# Recognition of GM2A by a Nanobody: A Study in Side-Chain Replacement

The target is GM2A from Branchiostoma, shown here as a sequence that may be one domain of the protein. In mammals, GM2A helps present the ganglioside GM2 for lysosomal breakdown. The binder is a nanobody, a single antibody domain that recognizes its target mainly through three loops, CDR1 to CDR3. Both chains are numbered sequentially as shown.

Target, GM2A: MILKTALFVAMVMVFTPASESHSFSDCGGSAIKVDFGSIRLPDPIVLRAGRQESIGVKASLKKDLPDRLKVKVKVEKKILWGYVTVPCVNELGSCTYDIACNTPIVSQLGIKCPVKAGDHNLNKVITIPNISIPSFLASGQYKLRAEVRSYYSGEMLGCGQAQLAIST

Starting nanobody: QVQLQESGGGLVQPGGSLRLSCTASESISSFYMMGWYRQISGKERELVARIFRNLGATDYSDSVKGRFTITRDNTKNTVYLQMNSLKRGDTAVYYCNAYDVVDGKLYEIWGQGTQVTVSS

This is the structural model for those sequences.
Amino acid sequence: MILKTALFVAMVMVFTPASESHSFSDCGGSAIKVDFGSIRLPDPIVLRAGRQESIGVKASLKKDLPDRLKVKVKVEKKILWGYVTVPCVNELGSCTYDIACNTPIVSQLGIKCPVKAGDHNLNKVITIPNISIPSFLASGQYKLRAEVRSYYSGEMLGCGQAQLAIST
Amino acid sequence: QVQLQESGGGLVQPGGSLRLSCTASESISSFYMMGWYRQISGKERELVARIFRNLGATDYSDSVKGRFTITRDNTKNTVYLQMNSLKRGDTAVYYCNAYDVVDGKLYEIWGQGTQVTVSS
């Protein structure tokens, strides 16, 4: 009752166009359906080495995922007159990732293979790694596009887009 | 190792203009970003202007918008800063800066700086 009232008031107070911090949208795919309303992220995201951040997301899979994926990520930073691509540096930024069930990130996220069709709920505390980020790429507004494809067939299994506020 | 050499600094009256040049010892066409920072005496180094490889996108600090223009000439391996309507508050050492990404590693490159003095 109090939480529902607070959410309604917050939505009304944040309804102004200038108050959006994070946004998410689906850009396609044959298998992965993310519940974007379930996403839990800090606002803004504080990207400081050693800081622990809690993340949460729910997703529904229409079919079992293959045991090896290509994840293509495009990261863009807002500048005065538009966006610039953030390059892939030390496996961060606009990178393409080869993810198999034996890849360490899978176990670190608590993901069990094979990843079966059905509903999935990810809740994890991650530690921000010690990475060297140039100052012009640190704080700001970012656009992110992630495409998840089968390594074998190239089929796009999922696609997500986000606009995120990041602080250092 | 890439070297950046600034030139074009000097003394100018308020309202005047100067053009700074920054020439690299290697091709700049692959650099992710080149730009200009300045250090006003007693203050930290601050962004002035920068230009990115993709589509020549540019970014300016609020204090110089409409007065300064950054451009790049890949054939001369040079980035320029046209500074118009100069004010006393623009007096600083101006540093050329670049970022290059090679084999997934970031290299940060700085010039030695050039003095700009706006004084009557």

Both the structures and the effects described here were calculated; none was measured in an experiment.

## The site

The modelled site combines a short strand, Tyr83 to Thr85, with loops containing Ile79 to Trp81, Val86 to Glu91, and Pro134 to Phe136. It is largely hydrophobic, but its exposed backbone also offers hydrogen-bonding groups.

In the starting nanobody, Phe136 of the target was the shared centre, contacted by Tyr32 and Met33 of CDR1, Arg50 and Phe52 of CDR2, and Tyr99 of CDR3. Tyr32 also lay against Pro87 and hydrogen-bonded to the backbone of Thr85, while Phe52 reached Val84. Further along CDR3, Val101 met Pro87 and Val89, Leu106 met Val89 and Pro134, and Gly104 paired with Asn90, backbone to backbone.

Each variant below is compared with the reference, the best design up to that point.

## Arg50→Tyr + Val101→Asn

This variant, altered in CDR2 and CDR3, was computed to be unfavorable, and the starting design remained the reference. Arg50 had rested on the target's Phe136, and Val101 on Pro87 and Val89. The variant's placement on the target was too uncertain for its new contacts to be read. One plausible factor is that polar Asn suits the hydrophobic Pro87 and Val89 less well than Val, but the two replacements were not separated.

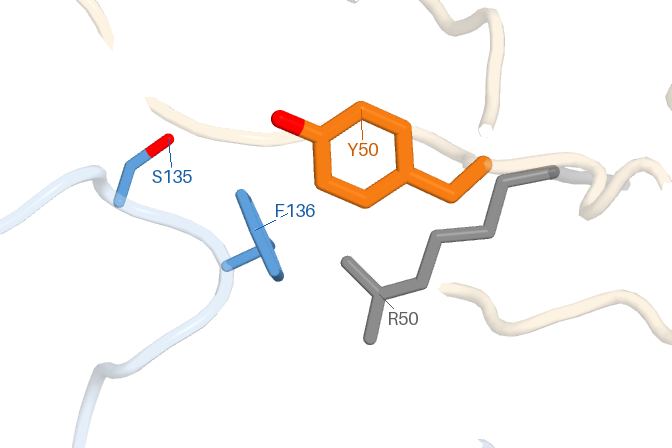
Arg50→Tyr near target residues Ser135 and Phe136, with the old side chain in gray, the new one in orange and the target in blue. In every panel, a dashed line is a polar contact in that particular model; the text follows the consensus of the predictions, so the two can differ.

## Leu55→Asn + Gly104→Gln

Replacing Leu55 in CDR2 and Gly104 in CDR3 was predicted to be advantageous, and both changes were carried into the reference. Leu55 had made no lasting contact, and Asn55 only grazed the target's Tyr83. Gln104 kept the backbone pairing with Asn90 while its side chain reached Cys88 and Val89 and hydrogen-bonded to the backbone of Glu91. Met33 lost its contact with Phe136. The gain probably owes something to the side chain that Gly lacked, though the pair was tested only together.

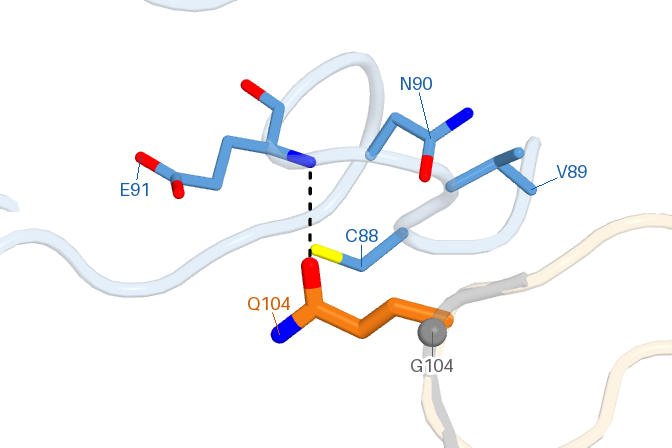
Gly104→Gln beside target residues Cys88, Val89, Asn90 and Glu91.

## Asn55→Asp + Tyr99→His

This pair, in CDR2 and CDR3, was predicted to be strongly damaging, so the reference stood. In it, Asn55 lay at the edge of Tyr83, and Tyr99 hydrogen-bonded to Ser135 of the target. No reliable placement was obtained for the variant, so the contacts cannot explain the size of the loss or assign it to either replacement.

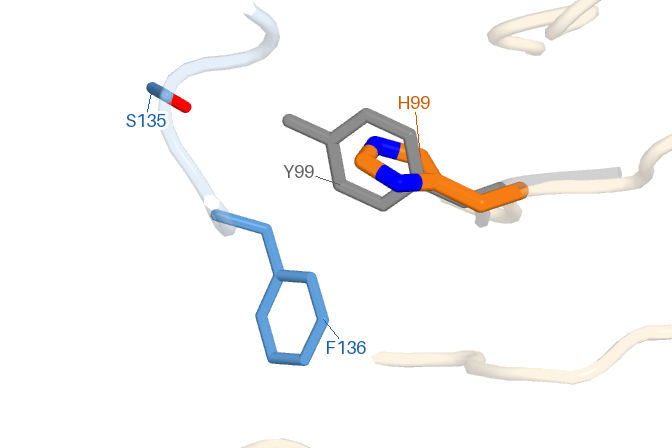
Tyr99→His near target residues Ser135 and Phe136.

## Asn54→Glu + Ala57→Leu

These two CDR2 replacements were computed to be favorable together and became part of the reference. Asn54 had only brushed Thr85, and Ala57 had made slight contact with Ile79 and Val84. Glu54 lay against Val84 and Thr85 and hydrogen-bonded to both the backbone and the side chain of Thr85. Leu57 settled on Val84. Nearby, the binder's Asp59 gained a hydrogen bond to the backbone of Leu80, while Gln104 lost its contact with Val89. A likely reason for the gain is that the longer side chains reached the strand more fully.

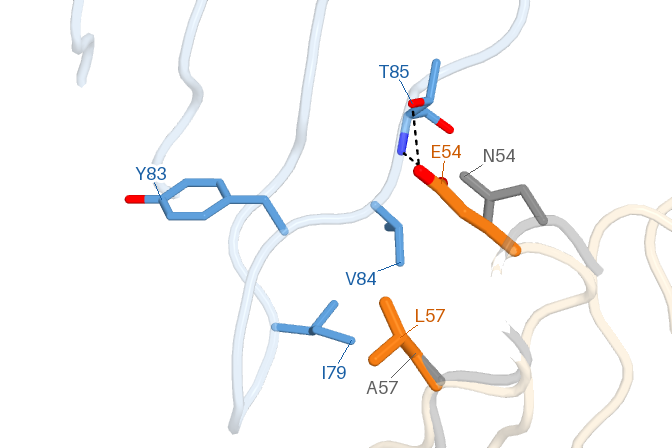
Asn54→Glu and Ala57→Leu beside target residues Ile79, Tyr83, Val84 and Thr85.

## Glu54→Ile + Leu57→Tyr

Changing the same two positions again was predicted to be severely damaging, and Glu54 and Leu57 were retained. Ile cannot form the side-chain hydrogen bonds that Glu54 made to Thr85, which may account for part of the loss. The contribution of Tyr57 in place of Leu57, which had covered Val84, remains open, because the model gave no dependable placement and the replacements came together.

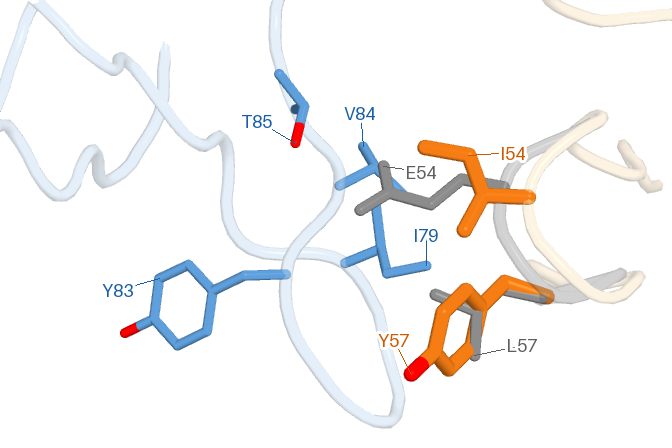
Glu54→Ile and Leu57→Tyr, laid onto the earlier design's pose, near target residues Ile79, Tyr83, Val84 and Thr85.

## Tyr32→Ser + Arg50→Ile

This CDR1 and CDR2 combination was computed to be highly unfavorable, leaving the reference unchanged. Tyr32 had hydrogen-bonded to the backbone of Thr85 and lain against Thr85, Pro87 and Phe136. Ser32 held no lasting contact with the target. Ile50, by contrast, still touched Phe136 as Arg50 had. Leu106 also lost Val89. The loss of the large aromatic side chain at position 32 is the likelier cause, although Arg50→Ile was not tested alone.

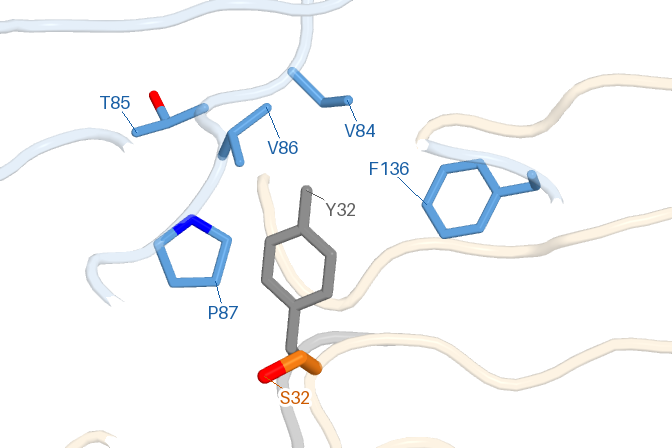
Tyr32→Ser near target residues Val84, Thr85, Val86, Pro87 and Phe136.

## Tyr32→Leu + Gln104→His

Here too the effect was predicted to be heavily damaging, and neither replacement was kept. Leu32 held on to Pro87 but lost Phe136, Thr85 and the hydrogen bond to the Thr85 backbone. His104 preserved the backbone pairing with Asn90, but not the side-chain contacts with Cys88 and the Glu91 backbone. Asp59 and Leu106 each lost a contact as well. Leu is hydrophobic but has neither an aromatic ring nor a hydroxyl, which may explain part of the result; His104 may have added to it.

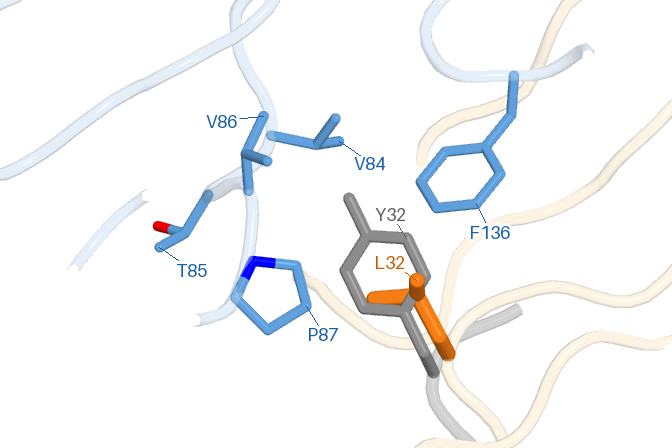
Tyr32→Leu near target residues Val84, Thr85, Val86, Pro87 and Phe136.

## Phe52→Leu

This single CDR2 replacement was computed to be very unfavorable, so Phe52 stayed in the reference. Phe52 had spanned Ile79, Val84 and Phe136; Leu52 retained only Val84. Glu54 lost its contact with Val84, and Asp59 its hydrogen bond to the Leu80 backbone. The smaller, non-aromatic side chain probably could not cover the same hydrophobic surface.

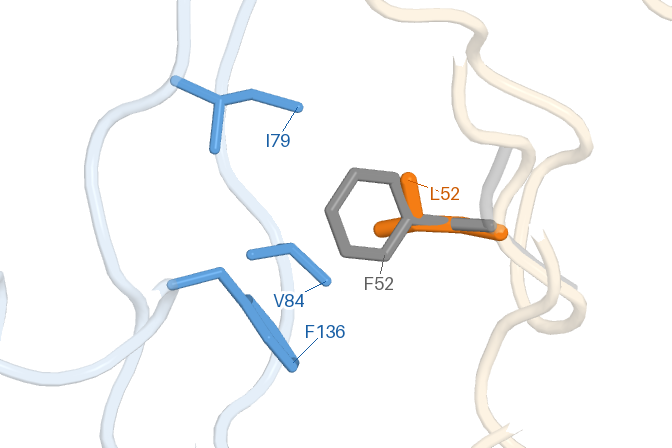
Phe52→Leu beside target residues Ile79, Val84 and Phe136.

## Arg50→Ser

Replacing Arg50 in CDR2 with Ser was predicted to be advantageous, and Ser50 entered the reference. Arg50 had lain against Phe136, whereas Ser50 made no lasting contact with the target. Two framework residues of the binder gained contacts instead: Tyr37 hydrogen-bonded to Ser135, and Leu47 met Phe136. One inference is that the smaller side chain left room for these neighbours.

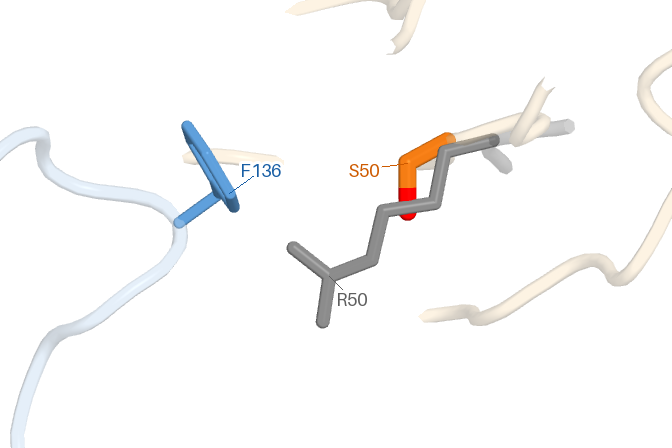
Arg50→Ser near target residue Phe136.

## Glu54→Asn

On its own, this CDR2 replacement was computed to be unfavorable, and Glu54 was retained. Asn54 kept none of Glu54's contacts with Val84 and Thr85, including both hydrogen bonds to Thr85. Asn is polar but shorter and uncharged, so lost reach is a reasonable explanation.

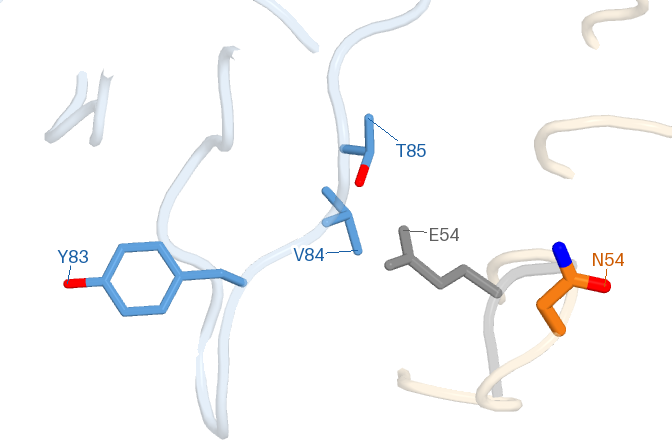
Glu54→Asn near target residues Tyr83, Val84 and Thr85.

## Tyr99→Glu + Lys105→Asn

This CDR3 pair was predicted to be profoundly damaging, and the reference was not altered. Tyr99 had touched Pro134 and Phe136; Glu99 kept only Phe136. Position 105 grazed Asn90 both before and after. Glu108 of the binder gained a hydrogen bond to Ser135, but Tyr37 lost its own bond there, and Leu47 lost Phe136. A charged group in place of an aromatic ring probably suits this hydrophobic patch poorly, though the pair was not separated.

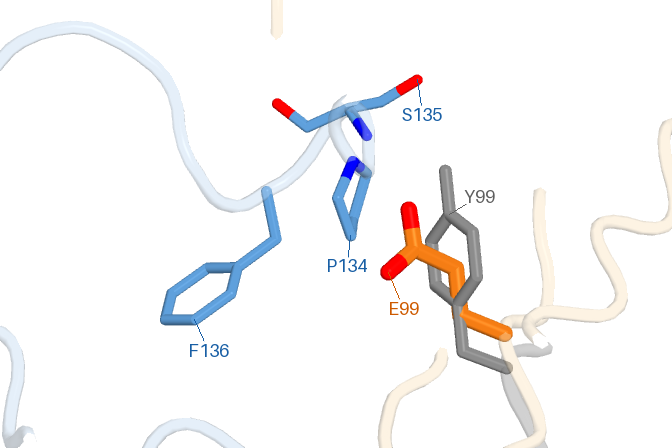
Tyr99→Glu near target residues Pro134, Ser135 and Phe136.

## Phe52→Ile + Tyr99→Arg

Altering CDR2 and CDR3 together was computed to be markedly unfavorable, and both aromatic residues were retained. Phe52 had covered Ile79, Val84 and Phe136, and Tyr99 had covered Pro134 and Phe136. The variant could not be placed reliably. Loss of aromatic surface is a plausible cause, but this pair cannot show which position mattered more.

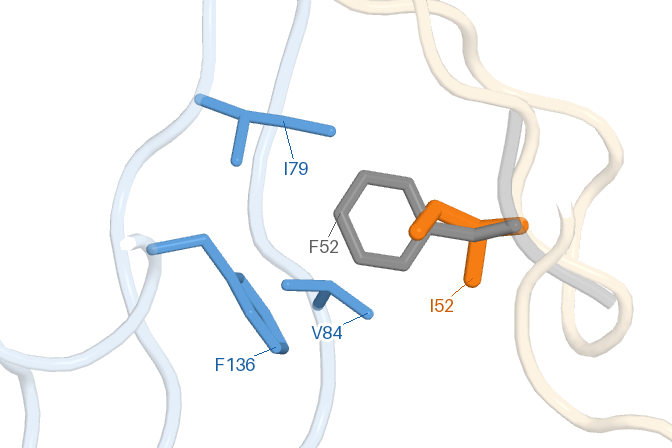
Phe52→Ile near target residues Ile79, Val84 and Phe136.

## Glu54→Asp + Leu57→Ala

This CDR2 pair was predicted to be damaging, and the reference kept Glu54 and Leu57. Asp54 only grazed Thr85, and its hydrogen bonds were gone. Ala57 was left with slight contact at Ile79 and Val84. Tyr32 gained Thr85, while Phe52 lost Ile79. Asp keeps the negative charge of Glu, so the shorter side chain is the likelier problem at position 54; the smaller Ala57 may also have contributed.

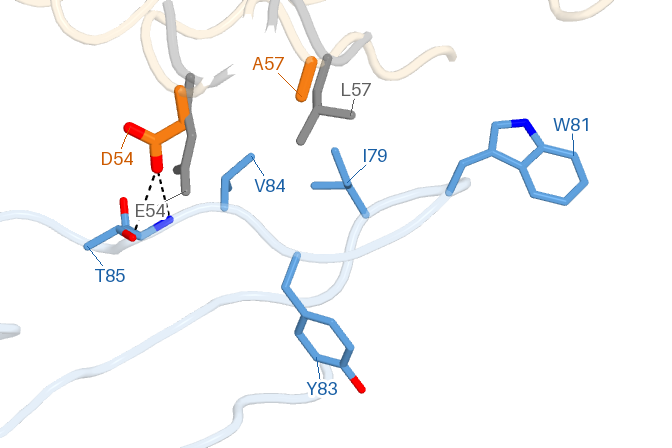
Glu54→Asp and Leu57→Ala near target residues Ile79, Trp81, Tyr83, Val84 and Thr85.

## Tyr99→Arg

Tested alone, this CDR3 replacement was computed to be unfavorable, and Tyr99 stayed. Arg99 still met Phe136 and gained a hydrogen bond to Ser135, but it lost Pro134. Elsewhere, Tyr37 lost its bond to Ser135, Leu47 its contact with Phe136, and Leu106 its contact with Val89. The new hydrogen bond apparently did not make up for these losses.

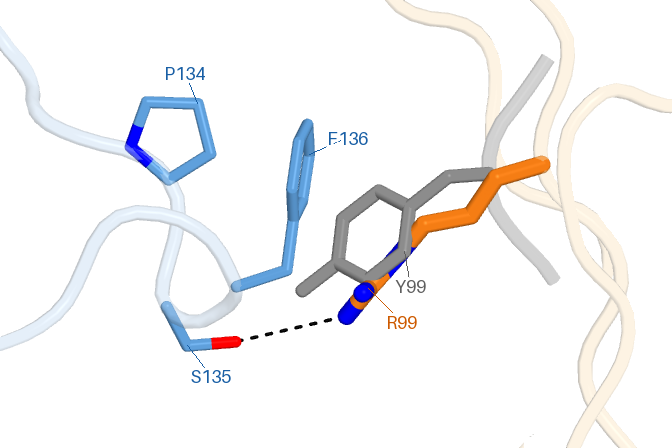
Tyr99→Arg near target residues Pro134, Ser135 and Phe136.

## Thr58→Ile + Asp59→Val

This CDR2 pair was predicted to be extremely damaging, so neither change was carried forward. Thr58 had made slight contact with Ile79 and Trp81, which Ile58 did not keep. Val59 still touched Ile79 but, having no polar side-chain group, could not replace Asp59's hydrogen bond to the Leu80 backbone. Contacts from Tyr37, Leu47 and Lys65 also disappeared, and Glu54 came close to the target's like-charged Glu76. How much each replacement contributed is unknown.

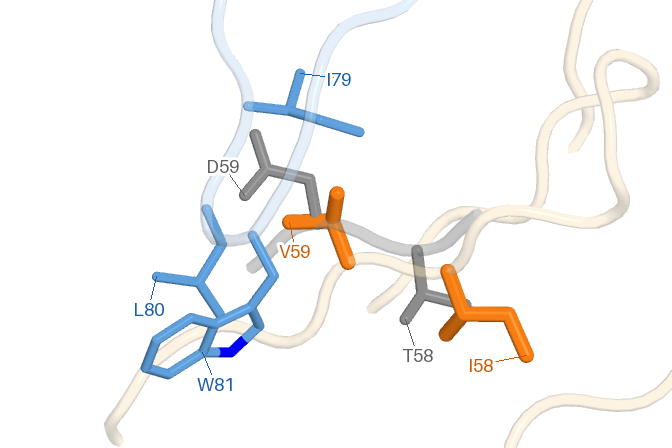
Thr58→Ile and Asp59→Val near target residues Ile79, Leu80 and Trp81.

## Tyr32→Phe + Met33→Ala

This CDR1 pair was computed to be unfavorable, and the reference was kept. Phe32 still lay against Pro87 and Phe136 and added Val84, but it lost the hydrogen bond to the Thr85 backbone. Ala33 lost Met33's contact with Phe136. The missing hydroxyl and the smaller residue at position 33 are both plausible causes.

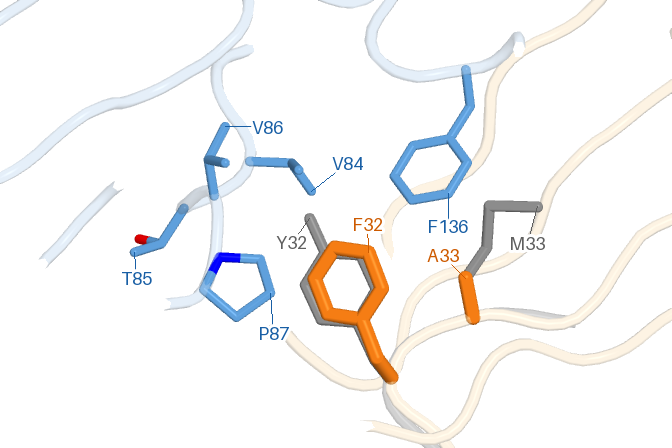
Tyr32→Phe and Met33→Ala near target residues Val84, Thr85, Val86, Pro87 and Phe136.

## The best design

The overall best was the reference carrying Arg50→Ser, Asn54→Glu, Leu55→Asn, Ala57→Leu and Gly104→Gln. It was predicted to be far better than the starting nanobody, with a confidently modelled interface.

Best nanobody: QVQLQESGGGLVQPGGSLRLSCTASESISSFYMMGWYRQISGKERELVASIFRENGLTDYSDSVKGRFTITRDNTKNTVYLQMNSLKRGDTAVYYCNAYDVVDQKLYEIWGQGTQVTVSS

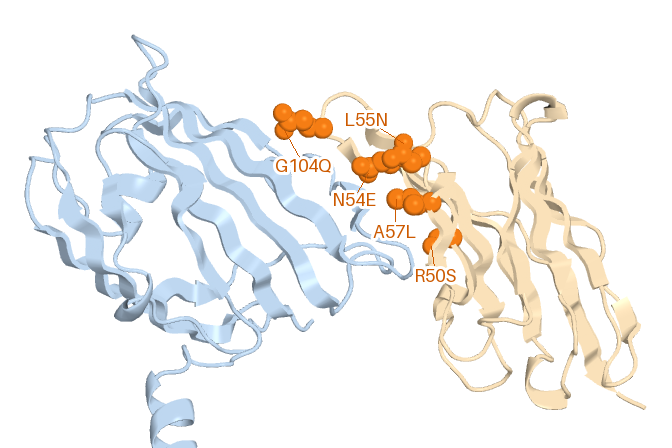
The whole complex, with the target in pale blue, the binder in pale orange, and the side chains that differ from the start as orange spheres.

## What this target wants from a binder

The predictions favor aromatic side chains around Phe136 of the target. Phe52 has the clearest support, since Leu alone was strongly unfavorable. Tyr99 was also preferred, with Arg alone unfavorable. At position 32, Ser, Leu and Phe all fared worse than Tyr, which suggests a need for both ring and hydroxyl, although each was tested alongside another change.

Along the strand, position 54 favors a side chain that is both long and able to hydrogen-bond to Thr85. Glu met that need; Asn alone did not, and Ile and Asp failed in pairs. Leu57 and Asp59 appear to suit Val84 and the Leu80 backbone respectively, but the evidence comes only from paired changes. The same caution applies to Gln104, which seems to add side-chain contacts beside Asn90.

Position 50 shows that more contact is not always better: small Ser was favored over Arg, even though it did not touch the target itself. The predictions therefore advise against shrinking the aromatic residues, shortening or neutralizing Glu54, and placing charge at position 99.